# Side-chain swaps in a nanobody against PTS lactose/cellobiose transporter subunit IIA

Target sequence: MAINFEEISFGIVAMSGEARGLMMEAVQKSKMKLFDEANDLIRQSEDKLIEAEKKHMDAVVEEAQGIKHEFSILFVHAEDQLLTTQTLLLVAREFIELYKRIE

Starting nanobody (VHH): DVQLVESGGGLVQAGGSLRVSCAASGRNGDSPEPGWFRQAPGKEREFVAAIARQVMRGYYADSVKGRFTISRDSAKNTVYLQMNSLKPEDTAVYYCAAKKVISYFLPQRVGDWMYWGQGTQVTVSS

Computed backbone of the complex, before any changes:
């Protein structure tokens, strides 16, 4: 049965947004030198991101296997949200390490 | 636009290992989700592995988890699939695939957003 692209896209956007919020909170905690809390927030954030990545991969795999879907601007938006949030995770981790080093 | 060239296939005995590679050329930008698919004779093409390249996280079909590892060398624009503990049922043509960039503002058919390589044969003997 074909994946509902609107439903999966809303899920990807929601999970990406939750991950992004947790990442930004983790950076704020590291500014306060609360690194155990920051690391825990990063773990929670990555868990949400992994859920979004799996949903996205399910859609790409279905397309690659020949199941056709109508064009969805919402899915393109979800993909942009996912990819930019992945980049933000890398930057957030670098900021946490930086705050560890600058006292 | 994009050309995908697989290499590294061959004949190997069960329990052995093999690494296949996928080199991408002719692109102006990154493909965010390169992956591997395979097709055995008389069967439909199936997903094997893909990588979330920005975070280098691999995703795998259940049938290959723990045995296969996908990786990327960004300097060479090449994706690898390391296949360990090979079984006769892994025998297939292995295809590299990458998602096309889809324009918001042009008419597009859904379902034509994958680039495919020509495939490389992997044969696992008993």
């Amino acid at each position: 049965m074909a994946i509902n692209f609107e439903e999966i896209s809303f899920g990807i956007v929601a999970m990406s947004g939750e991950a992004r919020g947790l990442m930004m909170e983790a950076v704020q905690k590291s500014k306060m030198k609360l690194f155990d809390e920051a690391n825990d927030l990063i773990r929670q954030s990555e868990d949400k991101l992994i859920e979004a990545e799996k949903k996205h991969m399910d859609a790409v795999v279905e397309e690659a296997q020949g199941i056709k879907h109508e064009f969805s601007i919402l899915f393109v938006h979800a993909e942009d949200q996912l990819l930019t949030t992945q980049t933000l995770l890398l930057v957030a981790r670098e900021f946490i390490e930086l705050y560890k080093r600058i006292e | 636009d994009v050309q995908l060239v697989e290499s590294g296939g061959g004949l190997v005995q069960a329990g052995g290992s093999l690494r296949v590679s996928c080199a991408a050329s002719g692109r102006n930008g990154d493909s965010p989700e390169p992956g591997w698919f395979r097709q055995a004779p008389g069967k439909e093409r199936e997903f094997v592995a893909a990588i979330a390249r920005q975070v280098m996280r691999g995703y795998y079909a259940d049938s290959v988890k723990g045995r296969f590892t996908i990786s990327r060398d960004s300097a060479k624009n090449t994706v690898y699939l390391q296949m360990n503990s090979l079984k006769p049922e892994d025998t297939a043509v292995y295809y590299c695939a990458a998602k096309k960039v889809i324009s918001y503002f042009l008419p597009q058919r859904v379902g034509d957003w994958m680039y495919w390589g020509q495939g490389t044969q992997v044969t696992v003997s008993s």

The site on subunit IIA was mostly helical. One stretch of the target offered acidic E46, E53 and E63 alongside nonpolar I50, M57, V60, V61 and A64; another offered F75, V76, E79, Q86 and T87, with F71 in an intervening loop. The nanobody engaged this surface through CDR2, CDR3 and framework residues F37, F47 and W116.

All structures here were computed rather than measured, so every effect on binding is a prediction. Numbering is sequential along each chain and follows no antibody scheme. Each mutant was built on, and compared with, the best design up to that point, called the template. Swapped residues always belong to the binder.

## Y59F and G111L

In CDR2, Y59 hydrogen-bonded to target E53 and packed against target E53, K54 and M57. In CDR3, G111 made a backbone hydrogen bond to target E63. The mutant was predicted to bind less avidly than the template and was not kept. It had no reliable pose. Phenylalanine lacks the hydroxyl that can bond to glutamate, and leucine restricts the backbone more than glycine; either change may have mattered.

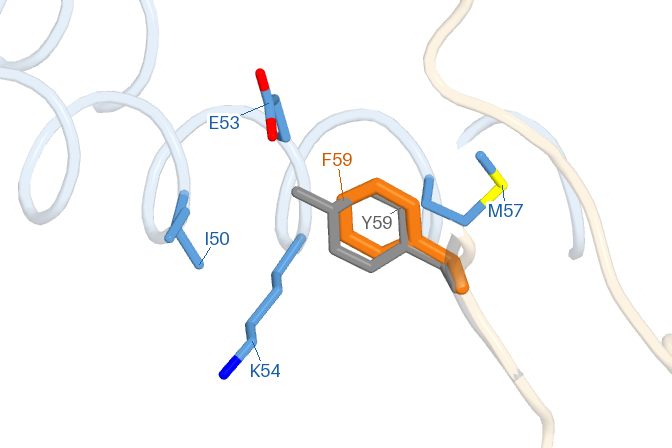
Y59F beside target I50, E53, K54 and M57, with the old side chain gray, the new one orange and target residues blue. The close-ups each come from a single predicted structure, whose polar contacts are dashed; a bond that most other predictions lack is treated as absent in the text.

## Q54K and W113Y

Q54 of CDR2 lay against target Q86 and hydrogen-bonded to target T87, while W113 of CDR3 contacted target F5, E63 and F75. The predicted effect on binding was strongly destabilizing, and the template stood. The mutant could not be placed with confidence. Lysine brings a charge to a neutral polar contact and tyrosine changes the ring's shape, but their effects could not be separated.

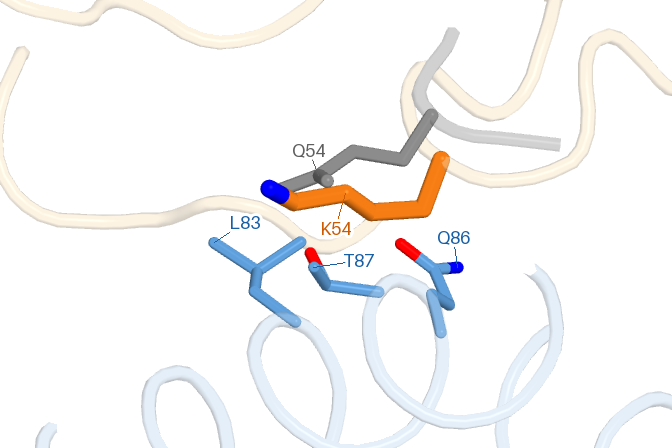
Q54K overlaid on the template pose, near target L83, Q86 and T87.

## A52H and W113Y

A52 of CDR2 only grazed target E53 and Q86; its swap was paired with tyrosine in place of W113, the neighbor of target F5, E63 and F75. This mutant was predicted to bind far worse and was dropped. Its pose was uncertain. Because W113Y had already appeared in a poor mutant, histidine could not be singled out as the cause.

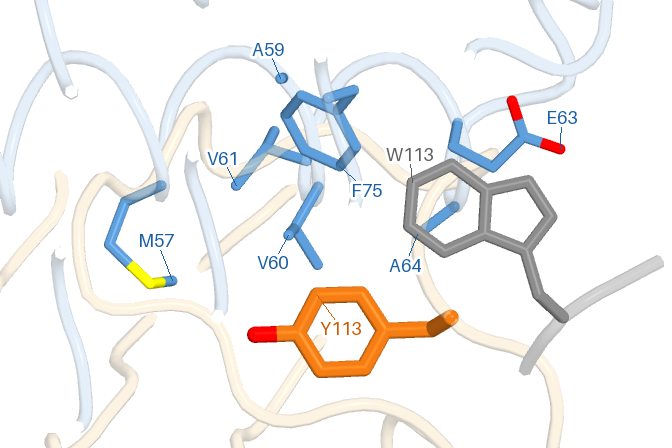
W113Y overlaid on the template pose, among target M57, A59, V60, V61, E63, A64 and F75.

## Y104L and W113Y

Y104 of CDR3 packed against target I73 and V76 and hydrogen-bonded to target D80. W113 was again swapped at its contact with target F5, E63 and F75. The mutant was expected to bind much less avidly than the template, which was retained. No dependable pose emerged. Leucine cannot make the side-chain hydrogen bond, but with W113Y present, the cost of that loss was unknown.

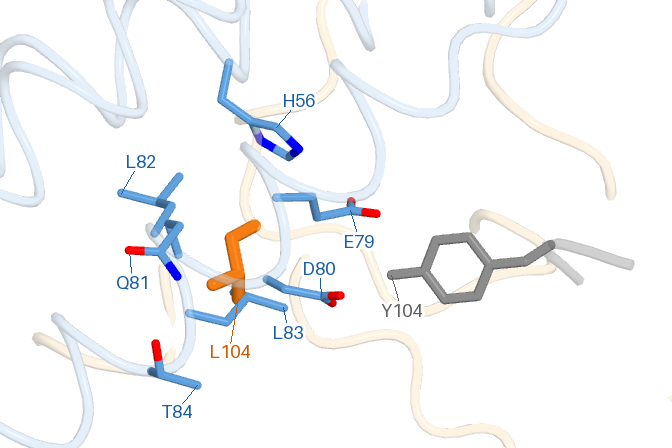
Y104L overlaid on the template pose, near target H56 and E79 through T84.

## A52I and W113Y

Branched isoleucine replaced A52, which scarcely reached target E53 and Q86, and tyrosine replaced W113 beside target F5, E63 and F75. The pair was computed to be strongly destabilizing for binding and was discarded. The binding geometry was unresolved. The recurrence of W113Y with different partners cast suspicion on tyrosine there, without showing that the position required tryptophan.

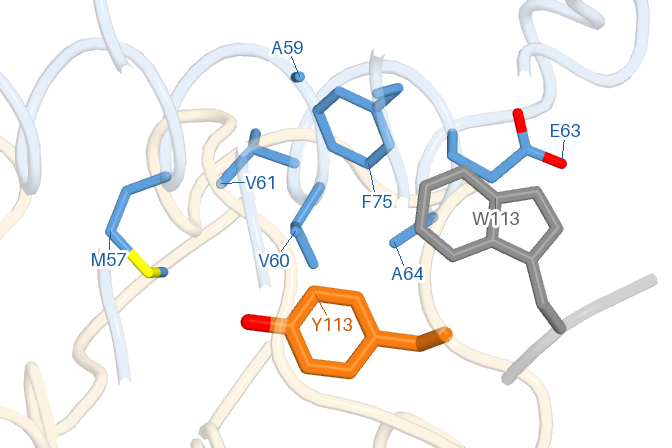
W113Y overlaid on the template pose, with target M57, A59, V60, V61, E63, A64 and F75.

## R57D and Y59G

R57 of CDR2 formed salt bridges with target E46 and E53 and lay against target I50. Nearby Y59 bonded to the same E53 and covered target K54 and M57. Predicted binding was far worse, so neither swap was kept. No credible pose was found. Aspartate would bring negative charge toward the glutamates, and glycine would remove the ring altogether, plausibly undoing both polar and packing contacts.

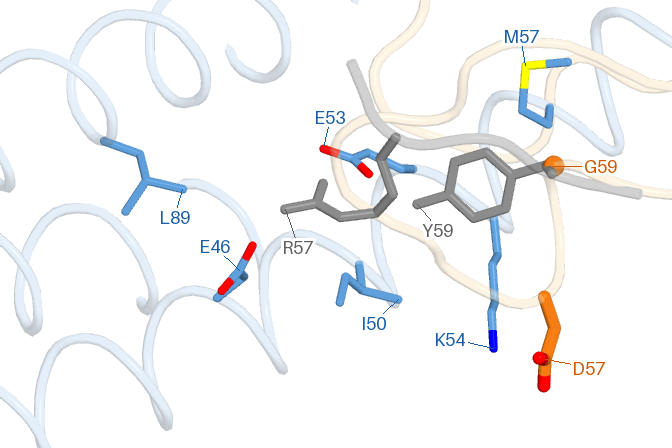
R57D and Y59G overlaid on the template pose, facing target E46, I50, E53, K54, M57 and L89.

## R57Y and I102P

R57 paired with target E46 and E53, and I102 of CDR3 rested on target F71. The mutant was predicted to bind much less avidly, leaving the template unchanged. Its placement was unreliable. Tyrosine cannot form arginine's salt bridges, and proline may have distorted CDR3.

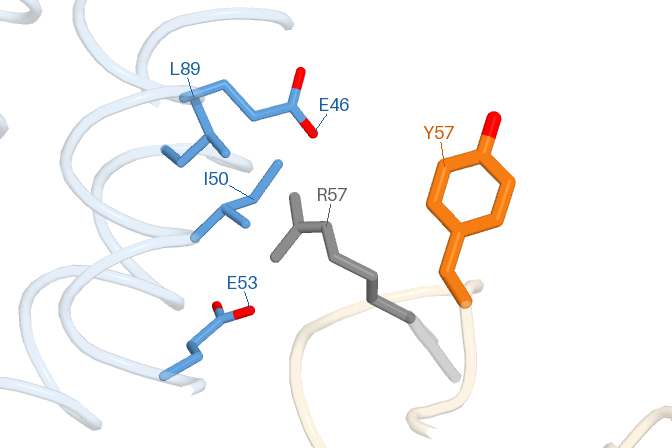
R57Y overlaid on the template pose, near target E46, I50, E53 and L89.

## Y59F and I102V

These conservative swaps removed the hydroxyl from Y59, which bonded to target E53, and shortened I102, which touched target F71. The modelled effect on binding was strongly destabilizing, and the mutant was set aside. It gave no trustworthy pose. A second poor result with Y59F suggested that the hydroxyl mattered, although I102V may have contributed.

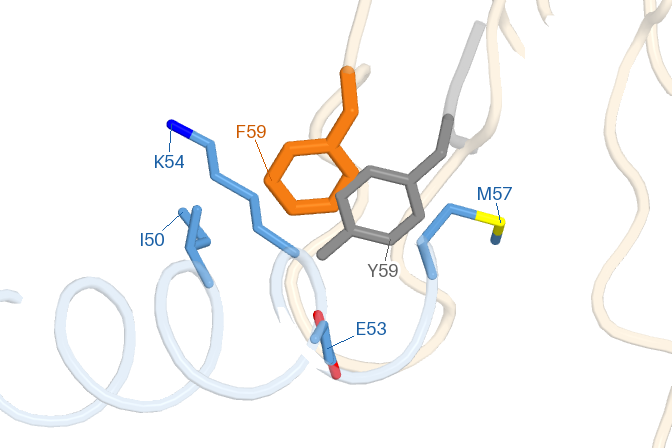
Y59F beside target I50, E53, K54 and M57.

## Q54K and M114D

Q54 contacted target Q86 and T87, and M114 of CDR3 packed against target V60 and A64. The mutant was predicted to bind far worse and was not pursued. Its pose remained in doubt. Aspartate against a nonpolar patch would be costly to strip of water, but Q54K, also present in an earlier poor mutant, could equally have been responsible.

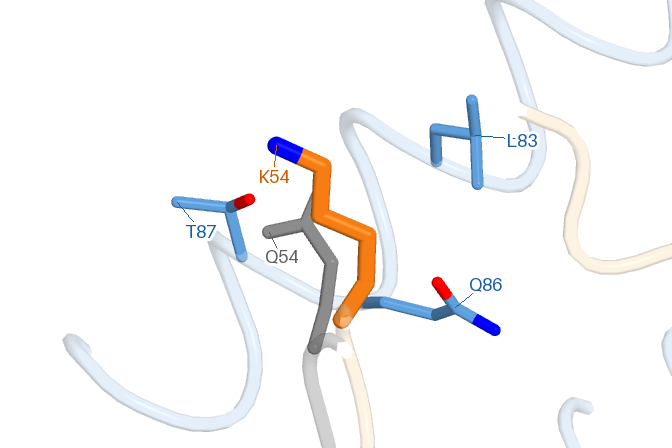
Q54K overlaid on the template pose, beside target L83, Q86 and T87.

## Y59L and Y104F

Both tyrosines combined packing with a hydrogen bond, Y59 to target E53 and Y104 to target D80. Much lower avidity was expected for this mutant, and the template stayed. No convincing complex was obtained. Both hydroxyls were gone, and leucine also lacked the flat ring that had lain across target K54 and M57, which fitted a preference for tyrosine at binder position 59.

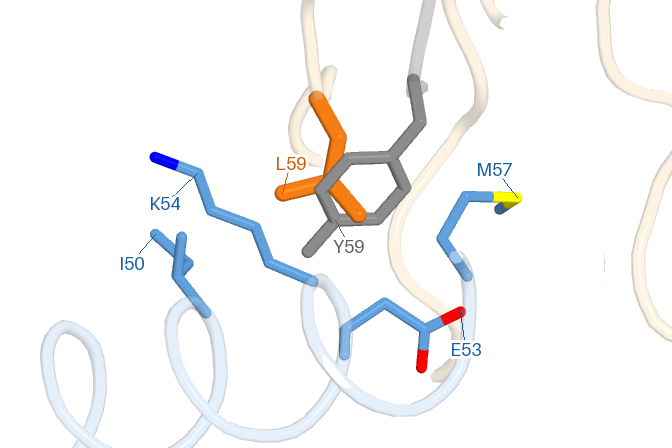
Y59L beside target I50, E53, K54 and M57.

## A52Y and Y104L

A52 made only glancing contact with target E53 and Q86, whereas Y104 touched target I73 and V76 and bonded to target D80. The pair was predicted to be stabilizing for binding, and this mutant became the template.

Y52 packed among target E53, H56, M57, L82, L83 and Q86, and hydrogen-bonded to target H56 and the backbone of target E53 and M57. L104 rested on target F71 and I73, without the bond to D80. Binder V110 lost contact with target E70, and binder W113 with target F5. Tyrosine appeared to fill space that alanine had left empty, its ring and hydroxyl suiting a partly nonpolar, partly polar recess. This was a plausible source of the gain, though neither swap was tested alone. Y104L was evidently tolerated in this pairing.

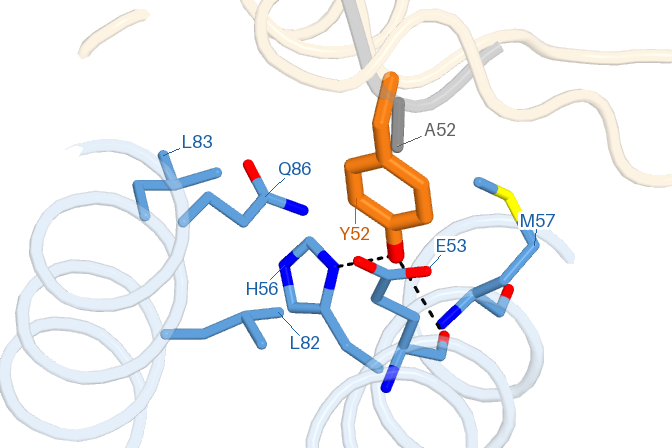
A52Y among target E53, H56, M57, L82, L83 and Q86.

## Q54I and R57W

In the new template, Q54 hydrogen-bonded to target T87, and R57 still touched target I50 and paired with target E46 and E53. Computed binding was far worse, and both swaps were dropped. The mutant could not be positioned reliably. Added hydrophobic bulk probably failed to compensate for the missing hydrogen bond and positive charge.

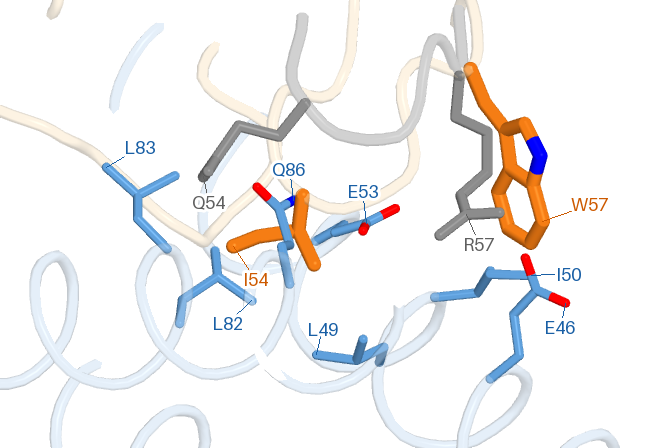
R57W and Q54I overlaid on the template pose, near target E46, L49, I50, E53, L82, L83 and Q86.

## Q108W and G111R

In CDR3, Q108 just brushed target F71, and G111 now only skimmed target K68. The mutant was expected to bind about as well as the template, which was kept. W108 still hardly reached target F71, and R111 made no lasting contact with the target. The larger side chains apparently found little to engage at this edge of the interface.

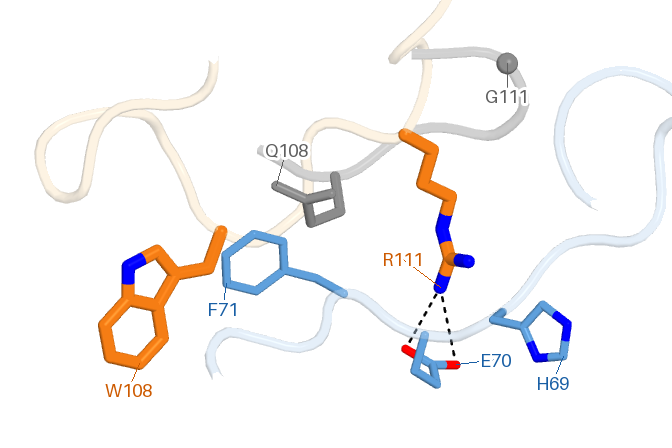
G111R and Q108W near target H69, E70 and F71, with the old binder overlaid on the new pose.

## Y59L and K99R

Y59 bonded to target E53 and lay against target K54, while K99 of CDR3 formed a salt bridge with target E79. The predicted change was strongly destabilizing for binding, and the template was retained. The pose was uncertain. Arginine preserved the charge, making the loss of Y59 the more familiar suspect, although its bulkier tip may also have fitted poorly.

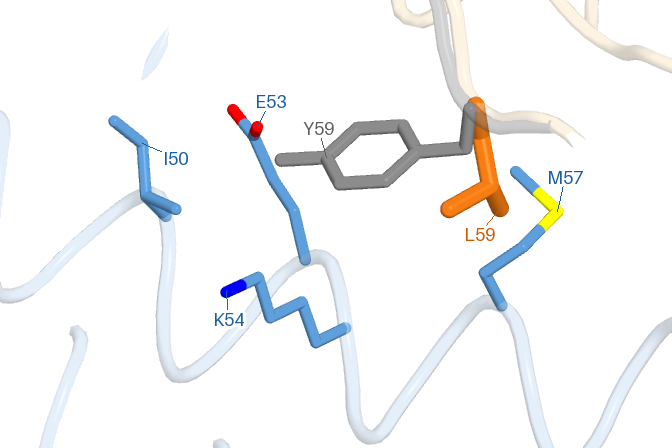
Y59L overlaid on the template pose, beside target I50, E53, K54 and M57.

## P32F and R57S

P32 of CDR1 packed against target L83, and R57 bridged target E46 and E53. The mutant was predicted to bind far worse and was discarded. No reliable arrangement was found. Serine is short and uncharged, so like the other replacements for R57 it could not supply the salt bridges. Exchanging proline for phenylalanine may also have disturbed CDR1.

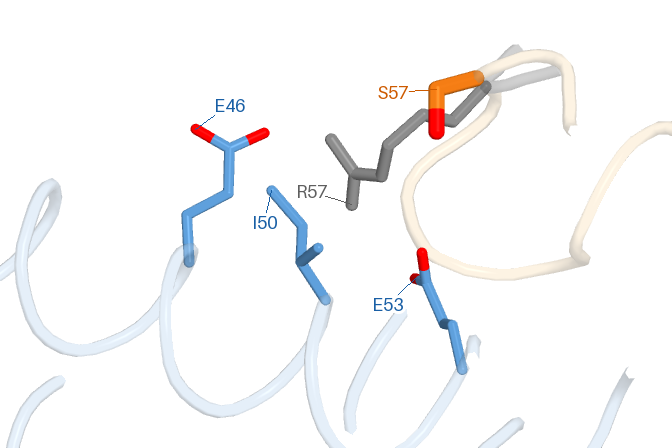
R57S overlaid on the template pose, facing target E46, I50 and E53.

## Y52N and Q54H

Y52 filled the recess lined by target E53, H56, M57, L82, L83 and Q86, and Q54 bonded to target T87. The mutant was expected to bind much less avidly than the template and was not kept. It lacked a dependable pose. Asparagine can hydrogen-bond but probably lacked tyrosine's reach and packing surface; histidine's contribution was unresolved.

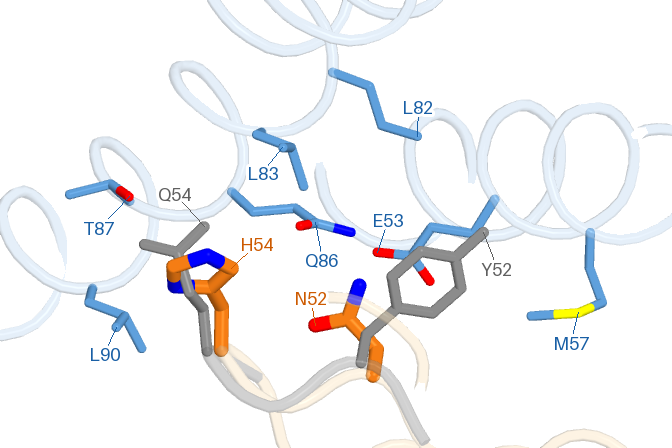
Y52N and Q54H near target E53, M57, L82, L83, Q86, T87 and L90.

## Y52D and Q54A

The same positions were swapped again: Y52, bonded to target H56 and the neighboring backbone, and Q54, bonded to target T87. The computed effect on binding was strongly destabilizing, and the template stood. The complex could not be modelled with confidence. Aspartate would leave the recess underfilled and put negative charge near target E53, while alanine has no polar group to offer target T87.

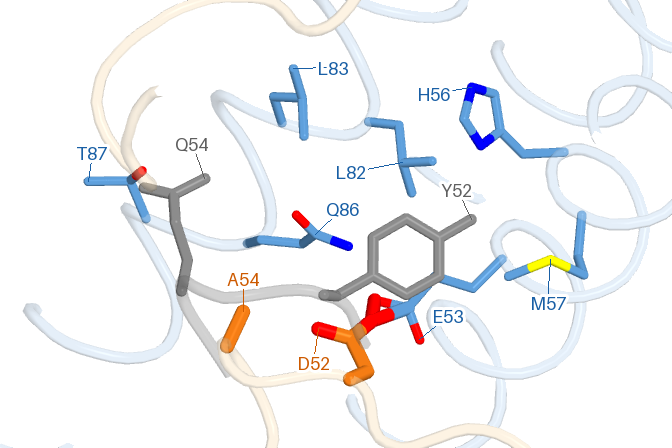
Y52D and Q54A near target E53, H56, M57, L82, L83, Q86 and T87.

## K99N and W113E

In CDR3, K99 formed a salt bridge with target E79, and W113 by now packed only against target E63. The mutant was predicted to bind better and became the template.

Neither N99 nor E113 kept a steady contact with the target. Instead the pose shifted: binder F47 gained a backbone hydrogen bond to target Q65, and binder W116 left target A64. Removing the old side chains may have let the nanobody settle differently, but the contacts did not explain the gain or assign it to either swap. In this background, both the salt bridge and the tryptophan were dispensable.

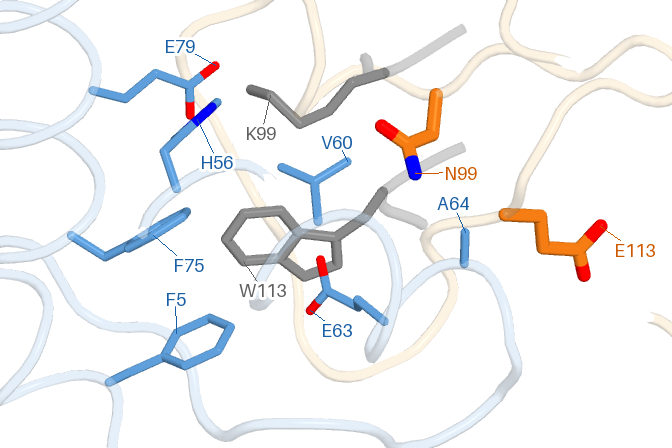
K99N and W113E with target F5, H56, V60, E63, A64, F75 and E79.

## The final design and the target's preferences

The best design overall carried A52Y, K99N, Y104L and W113E. It was predicted to bind far better than the starting nanobody, with moderate confidence in the modelled interface.

Final sequence: DVQLVESGGGLVQAGGSLRVSCAASGRNGDSPEPGWFRQAPGKEREFVAAIYRQVMRGYYADSVKGRFTISRDSAKNTVYLQMNSLKPEDTAVYYCAANKVISLFLPQRVGDEMYWGQGTQVTVSS

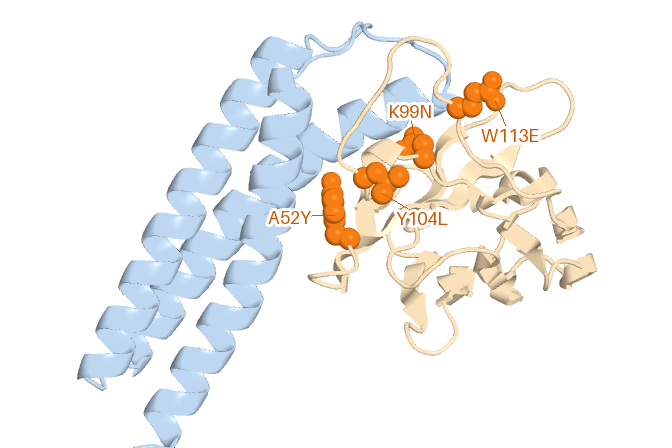
The whole final complex, with the target pale blue, the binder pale orange and side chains that differ from the start as orange spheres.

The predictions favored an interface centered on CDR2, although every swap was made in a pair, so individual assignments remain inferences. Binder position 52 suited a large aromatic with a hydroxyl, packing against target M57, L83 and Q86 and bonding to target H56. Position 57 suited a long, positive side chain reaching target E46 and E53. Position 59 suited tyrosine, bonding to target E53 while covering K54 and M57. No mutant that replaced binder Q54, beside target Q86, fared well, though each also carried another suspect swap.

Nonpolar binder residues completed the final interface: F37 on target A64, F47 on V61, A50 on M57, V55 on Q86, I102 on V60 and P107 on F75. CDR3 was more adaptable than CDR2, and added bulk at binder positions 108 and 111 together brought no predicted benefit. The predictions argued against small polar or acidic residues at binder position 52, loss of the positive charge at 57, loss of the tyrosine at 59 and, in the starting background, tyrosine at 113.